# Fitting a minibinder to an IrrE-like protein

The surface covered by the binder is a patch of strands and loops, with aromatic side chains set among lysines and glutamates. It belongs to an IrrE N-terminal-like domain-containing protein from Oceanobacillus, and the sequence here may be just one domain.

Target: MLTTTRIEKITQKLLMKLQVNHPEDLNIDRITQGLGIKVKYWEFESEITKKKGKYIIFLNENSNEVKKWLNLIHEVGHIFLHVGRQENLPFEFVQLQEWQANTFMYYFCVPTFMLEDLRVITPDEVSRVFNVDYSFSVRRIEMYQSRKNAVMQKRRTFAYV

Starting binder, 85 residues: SREALYNALREIVRRILKPYYLTASSIIDDIVDDVRDKLKKKSPKLADKIAKKLEKKLDAIAYKIYKILYNFLAGIAQAILDAYN

Here is the predicted structure of the unmutated complex.
């Protein structure tokens, strides 16, 4: 089962493999070149297709650049976390896979180790540095704080042993 | 509402045409890869440059044809709906 913690570890491992060390490295051209993924633009919603072992991701040409970036990484999440086609899956399992792809997107677009390097962690600063929208930043910071609180609980428990 | 019906008809046209565009895109990828493979024996850098330029041009043409077909079919659907009222 893919938990939030496991998805975070998967994203960190992938970013290390791609040698993505700074927010400037987090863009469509850099990531798709590093993964060997072809990008094409069209008027429909984003979609993955696979041909002869190579992935092609279609992005909506009418989306702004931030949305194109976020949609790309959502689809990349499916490549690394999921096998098979969703059309043959029960609705509840499709919902789980979409949640997992979104979780991947949050950790990949705003990696924990880069977030911790910011002098101030605010939605405005995260949005500016990582080129993500405000609501994305609010959610990502919420995820970061929730994870930190869980670690603090464990530390207090062990300190009393 | 009437606007909602027009939007639904336009979405149906898009869904009908989408598989044909995806097929064209796949065929273009095969053609471009074949051209690249044939040229790389002479010069890998030149083969990649020509393949990227060819792909960009062919993708643009295929997408333009798709948009022309979409506008034509969507226009017909709208005209039929307007005639019903």
């Amino acid at each position: 089962m893919l938990t939030t913690t496991r998805i975070e570890k998967i994203t960190q491992k992938l970013l290390m493999k791609l040698q993505v060390n700074h927010p400037e490295d987090l863009n469509i051209d850099r990531i798709t070149q590093g993964l060997g993924i072809k990008v094409k633009y069209w008027e429909f919603e984003s979609e993955i297709t696979k041909k002869k072992g190579k992935y092609i991701i279609f992005l909506n040409e009418n989306s702004n650049e931030v949305k194109k970036w976020l949609n790309l990484i959502h689809e990349v999440g499916h490549i690394f976390l999921h096998v098979g086609r969703q059309e043959n899956l029960p609705f509840e399992f499709v919902q789980l896979q979409e949640w997992q792809a979104n979780t991947f997107m949050y950790y990949f677009c705003v990696p924990t180790f880069m977030l911790e390097d910011l002098r101030v962690i605010t939605p405005d600063e995260v949005s500016r540095v990582f080129n993500v929208d405000y609501s994305f930043s609010v959610r990502r910071i919420e995820m970061y704080q929730s994870r930190k609180n869980a670690v603090m609980q464990k530390r207090r428990t062990f300190a009393y042993v | 509402s009437r606007e909602a019906l027009y939007n639904a008809l336009r979405e149906i046209v898009r869904r009908i045409l989408k598989p044909y565009y995806l097929t064209a895109s796949s065929i273009i990828d095969d053609i471009v890869d074949d051209v690249r493979d044939k040229l790389k024996k002479k010069s890998p850098k030149l083969a990649d440059k020509i393949a990227k330029k060819l792909e960009k041009k062919l993708d643009a043409i295929a997408y333009k044809i798709y948009k022309i077909l979409y506008n034509f079919l969507a226009g017909i659907a709208q005209a039929i709906l307007d005639a019903y009222n």

The target's strands contribute Lys38, Lys40, Tyr41, Trp42, Glu47, Thr49, Lys51, Ile56 and Phe58, and its loops contribute Glu43, Phe44 and Glu61. All structures, and all judgments of whether binding rises, falls or holds, are computed rather than measured.

Every substitution is in the binder. Each variant is made from and compared with the reference, the best design so far. The first reference is the starting binder, which has no reliably modelled position on the target.

## Variant 1

Problem: Arginine 14 to proline and aspartate 29 to tyrosine in helix 1 accompany tyrosine 66 to glutamate in helix 2. None of the original residues has a known partner. Is the predicted binder stronger or weaker than the reference?

Solution: Weaker, by prediction, and still without a defined position. Proline may disrupt helix 1, but the effects cannot be separated.

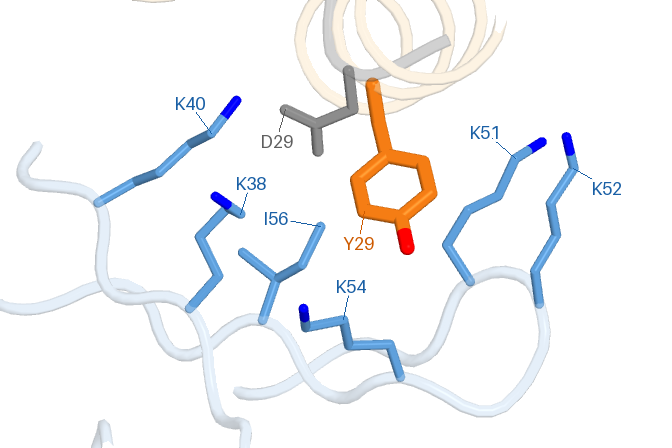
Aspartate 29 to tyrosine with target Lys38, Lys40, Lys51 and Ile56, showing the old side chain in gray, the new in orange and target residues in blue. Throughout, dashed lines are the polar contacts of just the one model drawn; the discussion ignores those that don't recur across predictions.

## Variant 2

Problem: Would alanine 74 to serine, at a helix 2 position with no established contacts, alter predicted binding?

Solution: No, essentially no change is predicted. The added hydroxyl leaves the binder's placement unresolved.

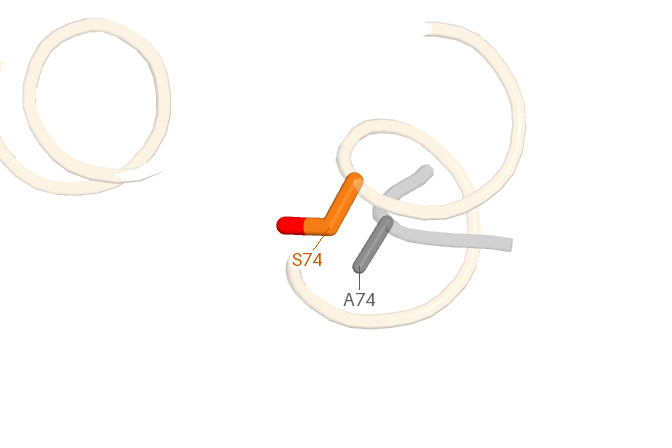
Alanine 74 to serine, with no target residue near enough to draw.

## Variant 3

Problem: Lys18 in helix 1 has no assignable partner. Does lysine 18 to tyrosine make the modelled binder less effective?

Solution: Yes, it is predicted to be less effective. A neutral ring replaces a flexible positive side chain, but no dependable complex shows why that matters.

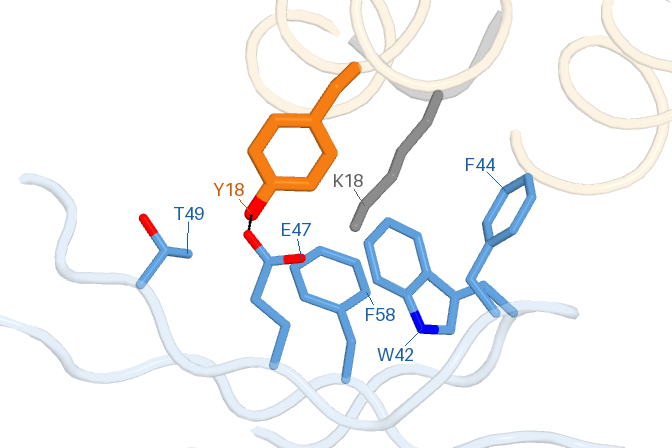
Lysine 18 to tyrosine with target Trp42, Phe44, Glu47, Thr49 and Phe58.

## Variant 4

Problem: Evaluate the effect on predicted affinity of alanine 51 to valine, at a helix 2 position with no known contacts.

Solution: There is no discernible predicted effect. Binder Val51 makes no lasting contact with the target, which may be why its extra bulk matters little.

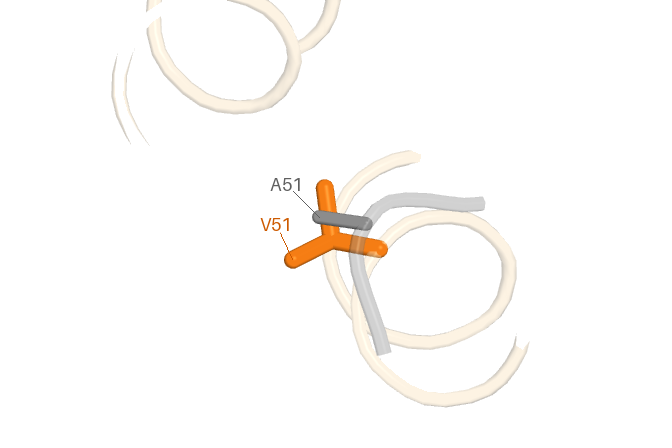
Alanine 51 to valine, with no target residue within drawing range.

## Variant 5

Problem: Serine 25 to glutamine and aspartate 30 to glutamine in helix 1 join glutamate 55 to glutamine in helix 2. Their original contacts are unknown. What is this likely to do to binding?

Solution: Likely diminish it, the prediction says. The binder loses negative charge, but remains unplaced, so the cause is unclear.

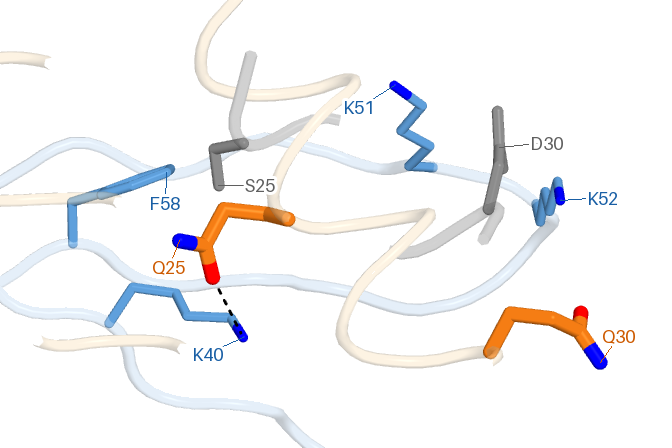
Serine 25 to glutamine and aspartate 30 to glutamine with target Lys40, Lys51, Lys52 and Phe58.

## Variant 6

Problem: Arg14 in helix 1 has no defined partner. Is the arginine 14 to lysine variant a stronger or weaker predicted binder?

Solution: Neither; it is predicted to bind about equally. The charge is preserved, though with docking still uncertain this says little about the position.

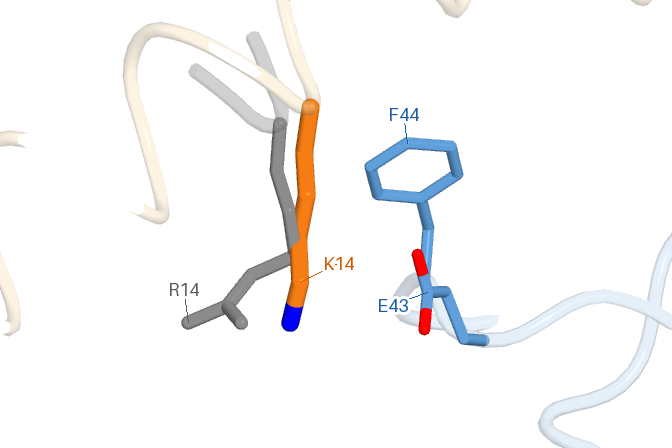
Arginine 14 to lysine with target Glu43 and Phe44.

## Variant 7

Problem: Isoleucine 27 to methionine in helix 1 comes with tyrosine 63 to alanine and lysine 67 to valine in helix 2, all at positions without established contacts. Would predicted binding differ?

Solution: Yes, it is predicted to be weaker. An aromatic ring and a positive charge are lost, but no trustworthy complex reveals which change matters.

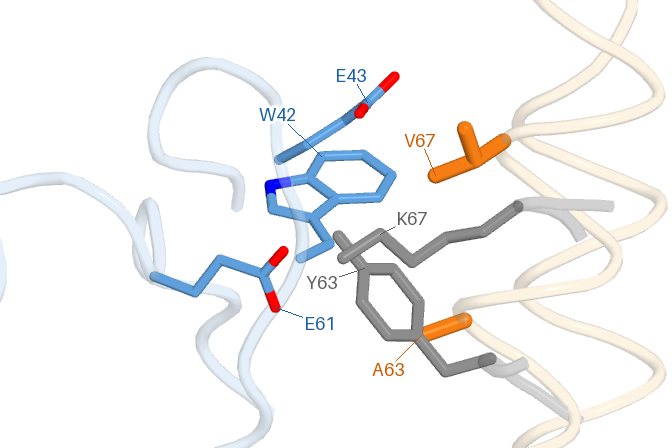
Tyrosine 63 to alanine and lysine 67 to valine with target Trp42, Glu43 and Glu61.

## Variant 8

Problem: Do lysine 18 to arginine, serine 25 to lysine and tyrosine 66 to phenylalanine make the modelled binder less effective? The original residues, spread over both helices, have no known partners.

Solution: Yes, less effective by prediction. The binder again fails to settle, so contacts offer no explanation.

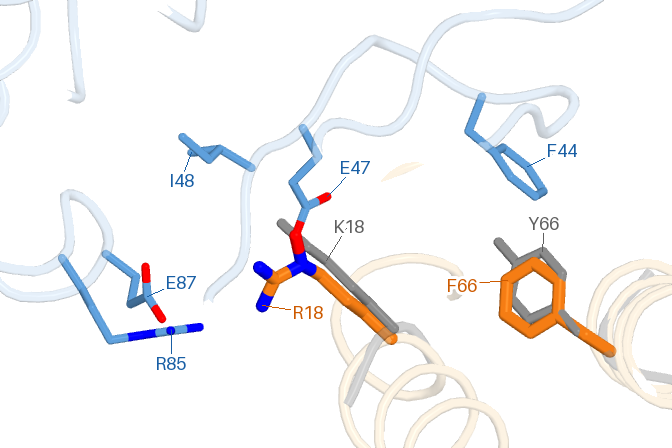
Lysine 18 to arginine and tyrosine 66 to phenylalanine with target Phe44, Glu47, Ile48, Arg85 and Glu87, the old binder overlaid on the new pose.

## Variant 9

Problem: Tyr21 in helix 1 has no established contacts. Evaluate the effect of tyrosine 21 to leucine on predicted affinity.

Solution: Predicted affinity increases greatly, and this variant becomes the reference. The binder now takes a defined position, with Leu21 against target Trp42 and Phe58. A compact hydrophobic side chain plausibly helps this particular sequence settle onto those rings, though that need not mean tyrosine cannot fit.

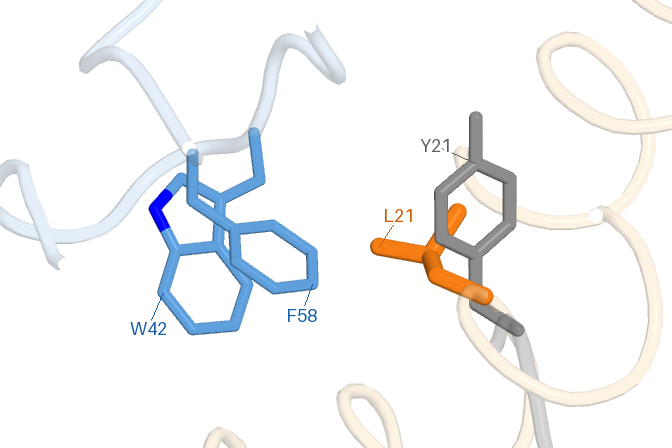
Tyrosine 21 to leucine with target Trp42 and Phe58, the old binder overlaid on the new pose.

## Variant 10

Problem: Helix 1 receives valine 13 to methionine, proline 19 to alanine and serine 25 to aspartate. Val13 rests on target Phe44, Pro19 has no steady partner, and Ser25 grazes target Lys38, Lys40 and Ile56. What is the likely effect on binding?

Solution: Predicted binding improves, and all three substitutions carry into the new reference. Met13 still rests on target Phe44, Ala19 stays uninvolved, and Asp25 forms salt bridges with target Lys38 and Lys40, also packing against the latter. Elsewhere, binder Tyr66 gains packing on target Glu43, while binder Asp59 loses its salt bridge to target Lys40. Charge pairing and a more regular helix may both help, but neither is isolated.

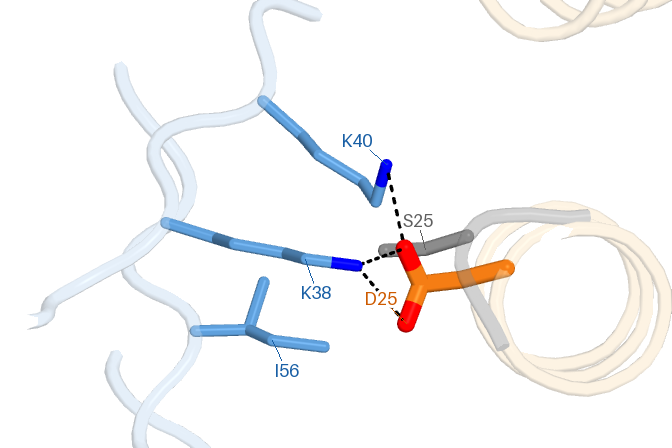
Serine 25 to aspartate with target Lys38, Lys40 and Ile56.

## Variant 11

Problem: Binder Arg14 lies against target Trp42 and Phe44 and forms a salt bridge with target Glu47. Does arginine 14 to glutamate give a stronger or weaker predicted binder?

Solution: A weaker one is predicted. Glu14 keeps the aromatic packing but puts a negative charge beside target Glu47, probably trading attraction for repulsion. Binder Lys18 also loses its hydrogen bond to target Thr49, although binder Asp59 pairs again with target Lys40.

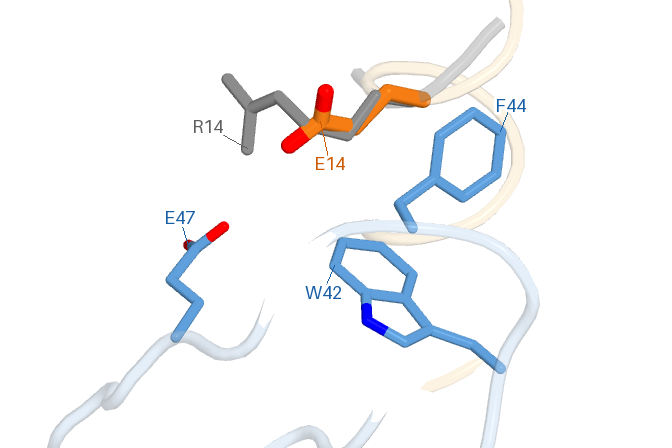
Arginine 14 to glutamate with target Trp42, Phe44 and Glu47.

## Variant 12

Problem: Binder Met13 and Leu17 pack on target Phe44, while Asp25 pairs with target Lys38 and Lys40. Would methionine 13 to phenylalanine, leucine 17 to tyrosine and aspartate 25 to proline change predicted binding?

Solution: Yes, it is predicted to be far weaker, and the binder loses its defined position. The new rings may crowd target Phe44, while proline removes a charge and may bend helix 1. Any of these could be responsible.

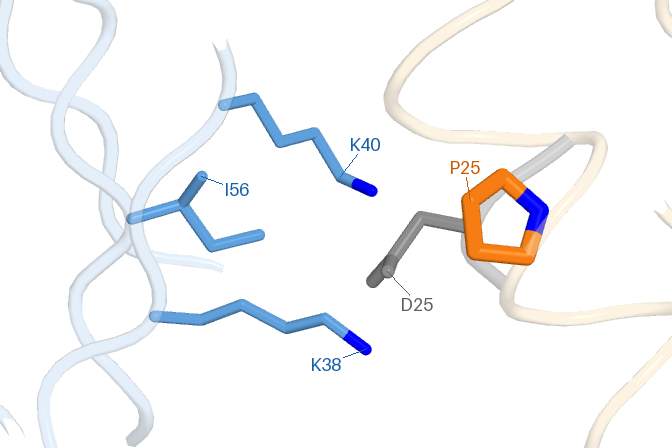
Aspartate 25 to proline with target Lys38, Lys40 and Ile56.

## Variant 13

Problem: This variant combines arginine 14 to histidine, lysine 18 to glycine and tyrosine 66 to phenylalanine. Arg14 and Lys18 pair with target Glu47 and cover nearby aromatic rings, and Lys18 hydrogen-bonds to target Thr49. Tyr66 packs on target Trp42 and Glu43 and hydrogen-bonds to the latter's backbone. Is the modelled binder less effective?

Solution: Yes, much less effective by prediction, with no reliable complex remaining. Losing the positive charges, the lysine's packing and the tyrosine's hydroxyl together probably removes too much support.

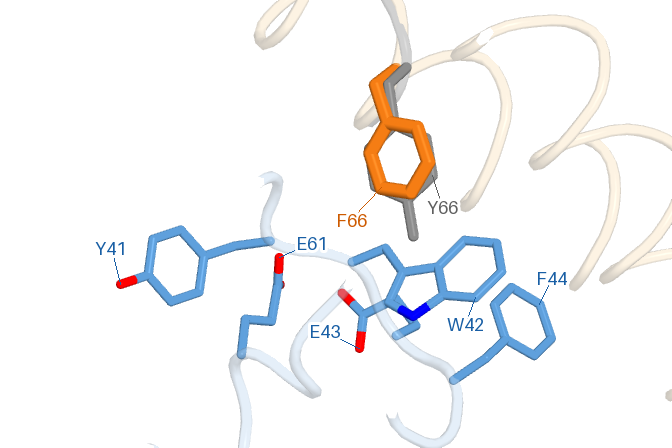
Tyrosine 66 to phenylalanine with target Trp42, Glu43, Phe44 and Glu61, the variant overlaid on the earlier design's pose.

## Variant 14

Problem: Evaluate threonine 23 to alanine in helix 1, with lysine 45 to aspartate and aspartate 59 to glutamate in helix 2. Thr23 and Lys45 lack steady partners, and Asp59 only brushes target Lys40.

Solution: Predicted affinity is about unchanged, so the reference stays. Ala23 just reaches target Lys51, Asp45 remains uninvolved, and Glu59 skims target Lys38 and Lys40. These positions seem too peripheral to matter much.

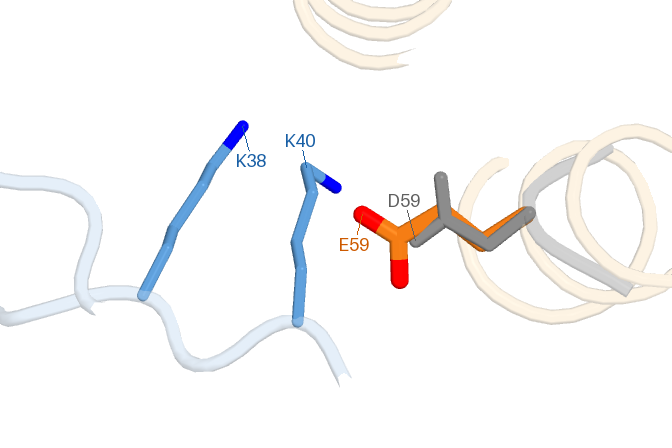
Aspartate 59 to glutamate with target Lys38 and Lys40.

## Variant 15

Problem: Binder Leu21 sits against target Trp42 and Phe58. What is leucine 21 to tyrosine, restoring the starting residue, likely to do to binding?

Solution: Likely nothing, according to the prediction, so leucine stays. On the target, Tyr21 packs against Lys40 and Phe58 and hydrogen-bonds to the backbone of Tyr41. Binder Asp59 pairs with target Lys40, and binder Tyr63 gains packing on target Glu61. Leucine's large advantage in variant 9 thus appears to depend on context: with variant 10's substitutions present, either residue serves.

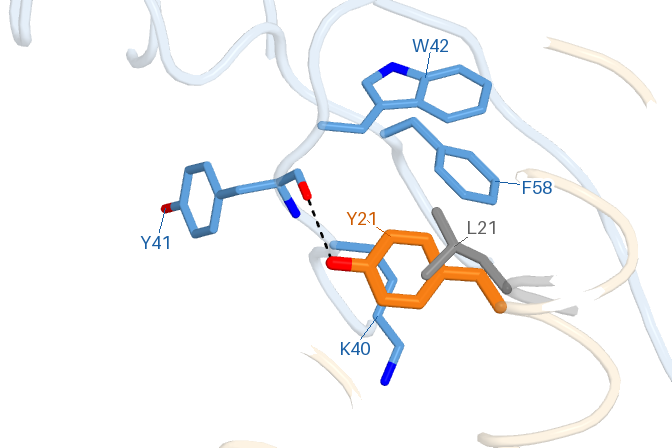
Leucine 21 to tyrosine with target Lys40, Tyr41, Trp42 and Phe58.

## Variant 16

Problem: Binder Glu55 in helix 2 forms a salt bridge with target Lys38. Is the glutamate 55 to arginine variant a stronger or weaker predicted binder?

Solution: Neither; predicted binding is about equal, and the reference stays. Arg55 puts a positive charge near target Lys38 at no evident cost. Perhaps binder Asp25 and Asp29, which pair with that lysine in the reference, make this bridge dispensable.

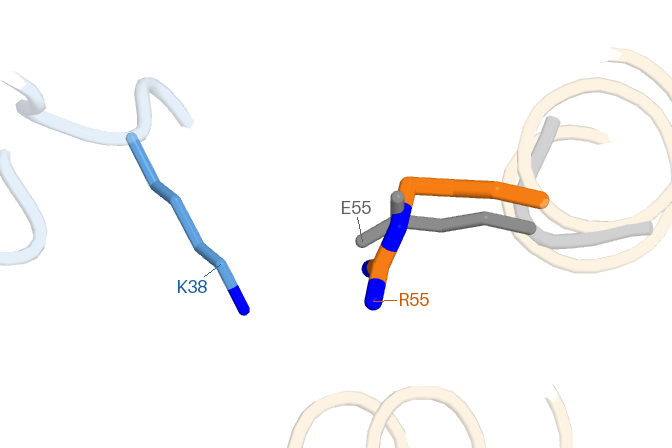
Glutamate 55 to arginine with target Lys38.

## Variant 17

Problem: Would arginine 10 to histidine, lysine 18 to arginine and glutamate 55 to isoleucine alter predicted binding? Arg10 packs on target Phe44 and hydrogen-bonds to the backbone of target Glu43. Lys18 contacts target Trp42, Glu47, Thr49 and Phe58, and Glu55 pairs with target Lys38.

Solution: No, essentially no difference is predicted, and the reference stays. His10 keeps the packing but loses the hydrogen bond. Arg18 retains the aromatic packing, the salt bridge to target Glu47 and the hydrogen bond to target Thr49. Ile55 has no steady partner, while binder Asp59 pairs with target Lys40. Arginine seems to fill lysine's role, and Glu55 again looks dispensable.

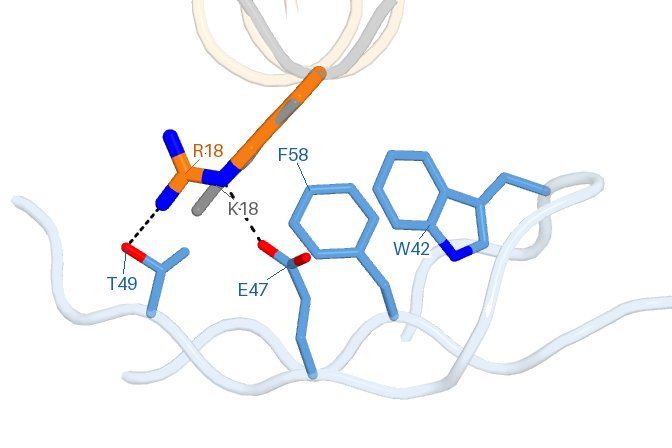
Lysine 18 to arginine with target Trp42, Glu47, Thr49 and Phe58.

## What this target wants

The best design is variant 10, which carries Met13, Ala19, Leu21 and Asp25. It has a confidently modelled interface and far better predicted binding than the start.

Final binder: SREALYNALREIMRRILKAYLLTADSIIDDIVDDVRDKLKKKSPKLADKIAKKLEKKLDAIAYKIYKILYNFLAGIAQAILDAYN

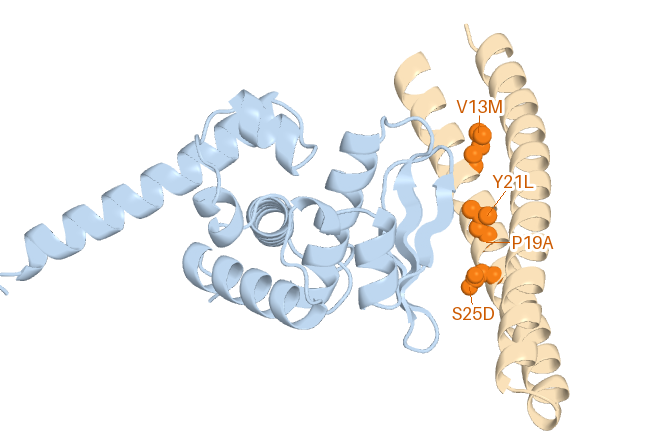
The final complex, with the target pale blue, the binder pale orange and side chains that differ from the start as orange spheres.

The predictions favor a hydrophobic face on helix 1: binder Met13 and Leu17 on target Phe44, leucine or tyrosine at 21 on target Phe58, and Leu22 on target Thr49 and Phe58. They favor long, positive side chains at binder positions 14 and 18, which can cover target Trp42 while pairing with target Glu47. Further along, acidic binder Asp25 and Asp29 suit the target's Lys38 and Lys40 patch.

On helix 2, binder Tyr66 and Tyr70 cover the target's Trp42 to Phe44 stretch, Tyr63 hydrogen-bonds to target Glu61, and Lys67 pairs with target Glu43 and Glu61. None of these helix 2 contacts is tested alone. Binder positions 23, 45, 51, 55 and 59 appear tolerant.

The predictions argue against a negative charge at binder position 14. Less certainly, because these changes come in groups, they disfavor proline at 14 or 25, bulky rings at 13 and 17, glycine at 18 and removal of the hydroxyl from Tyr66.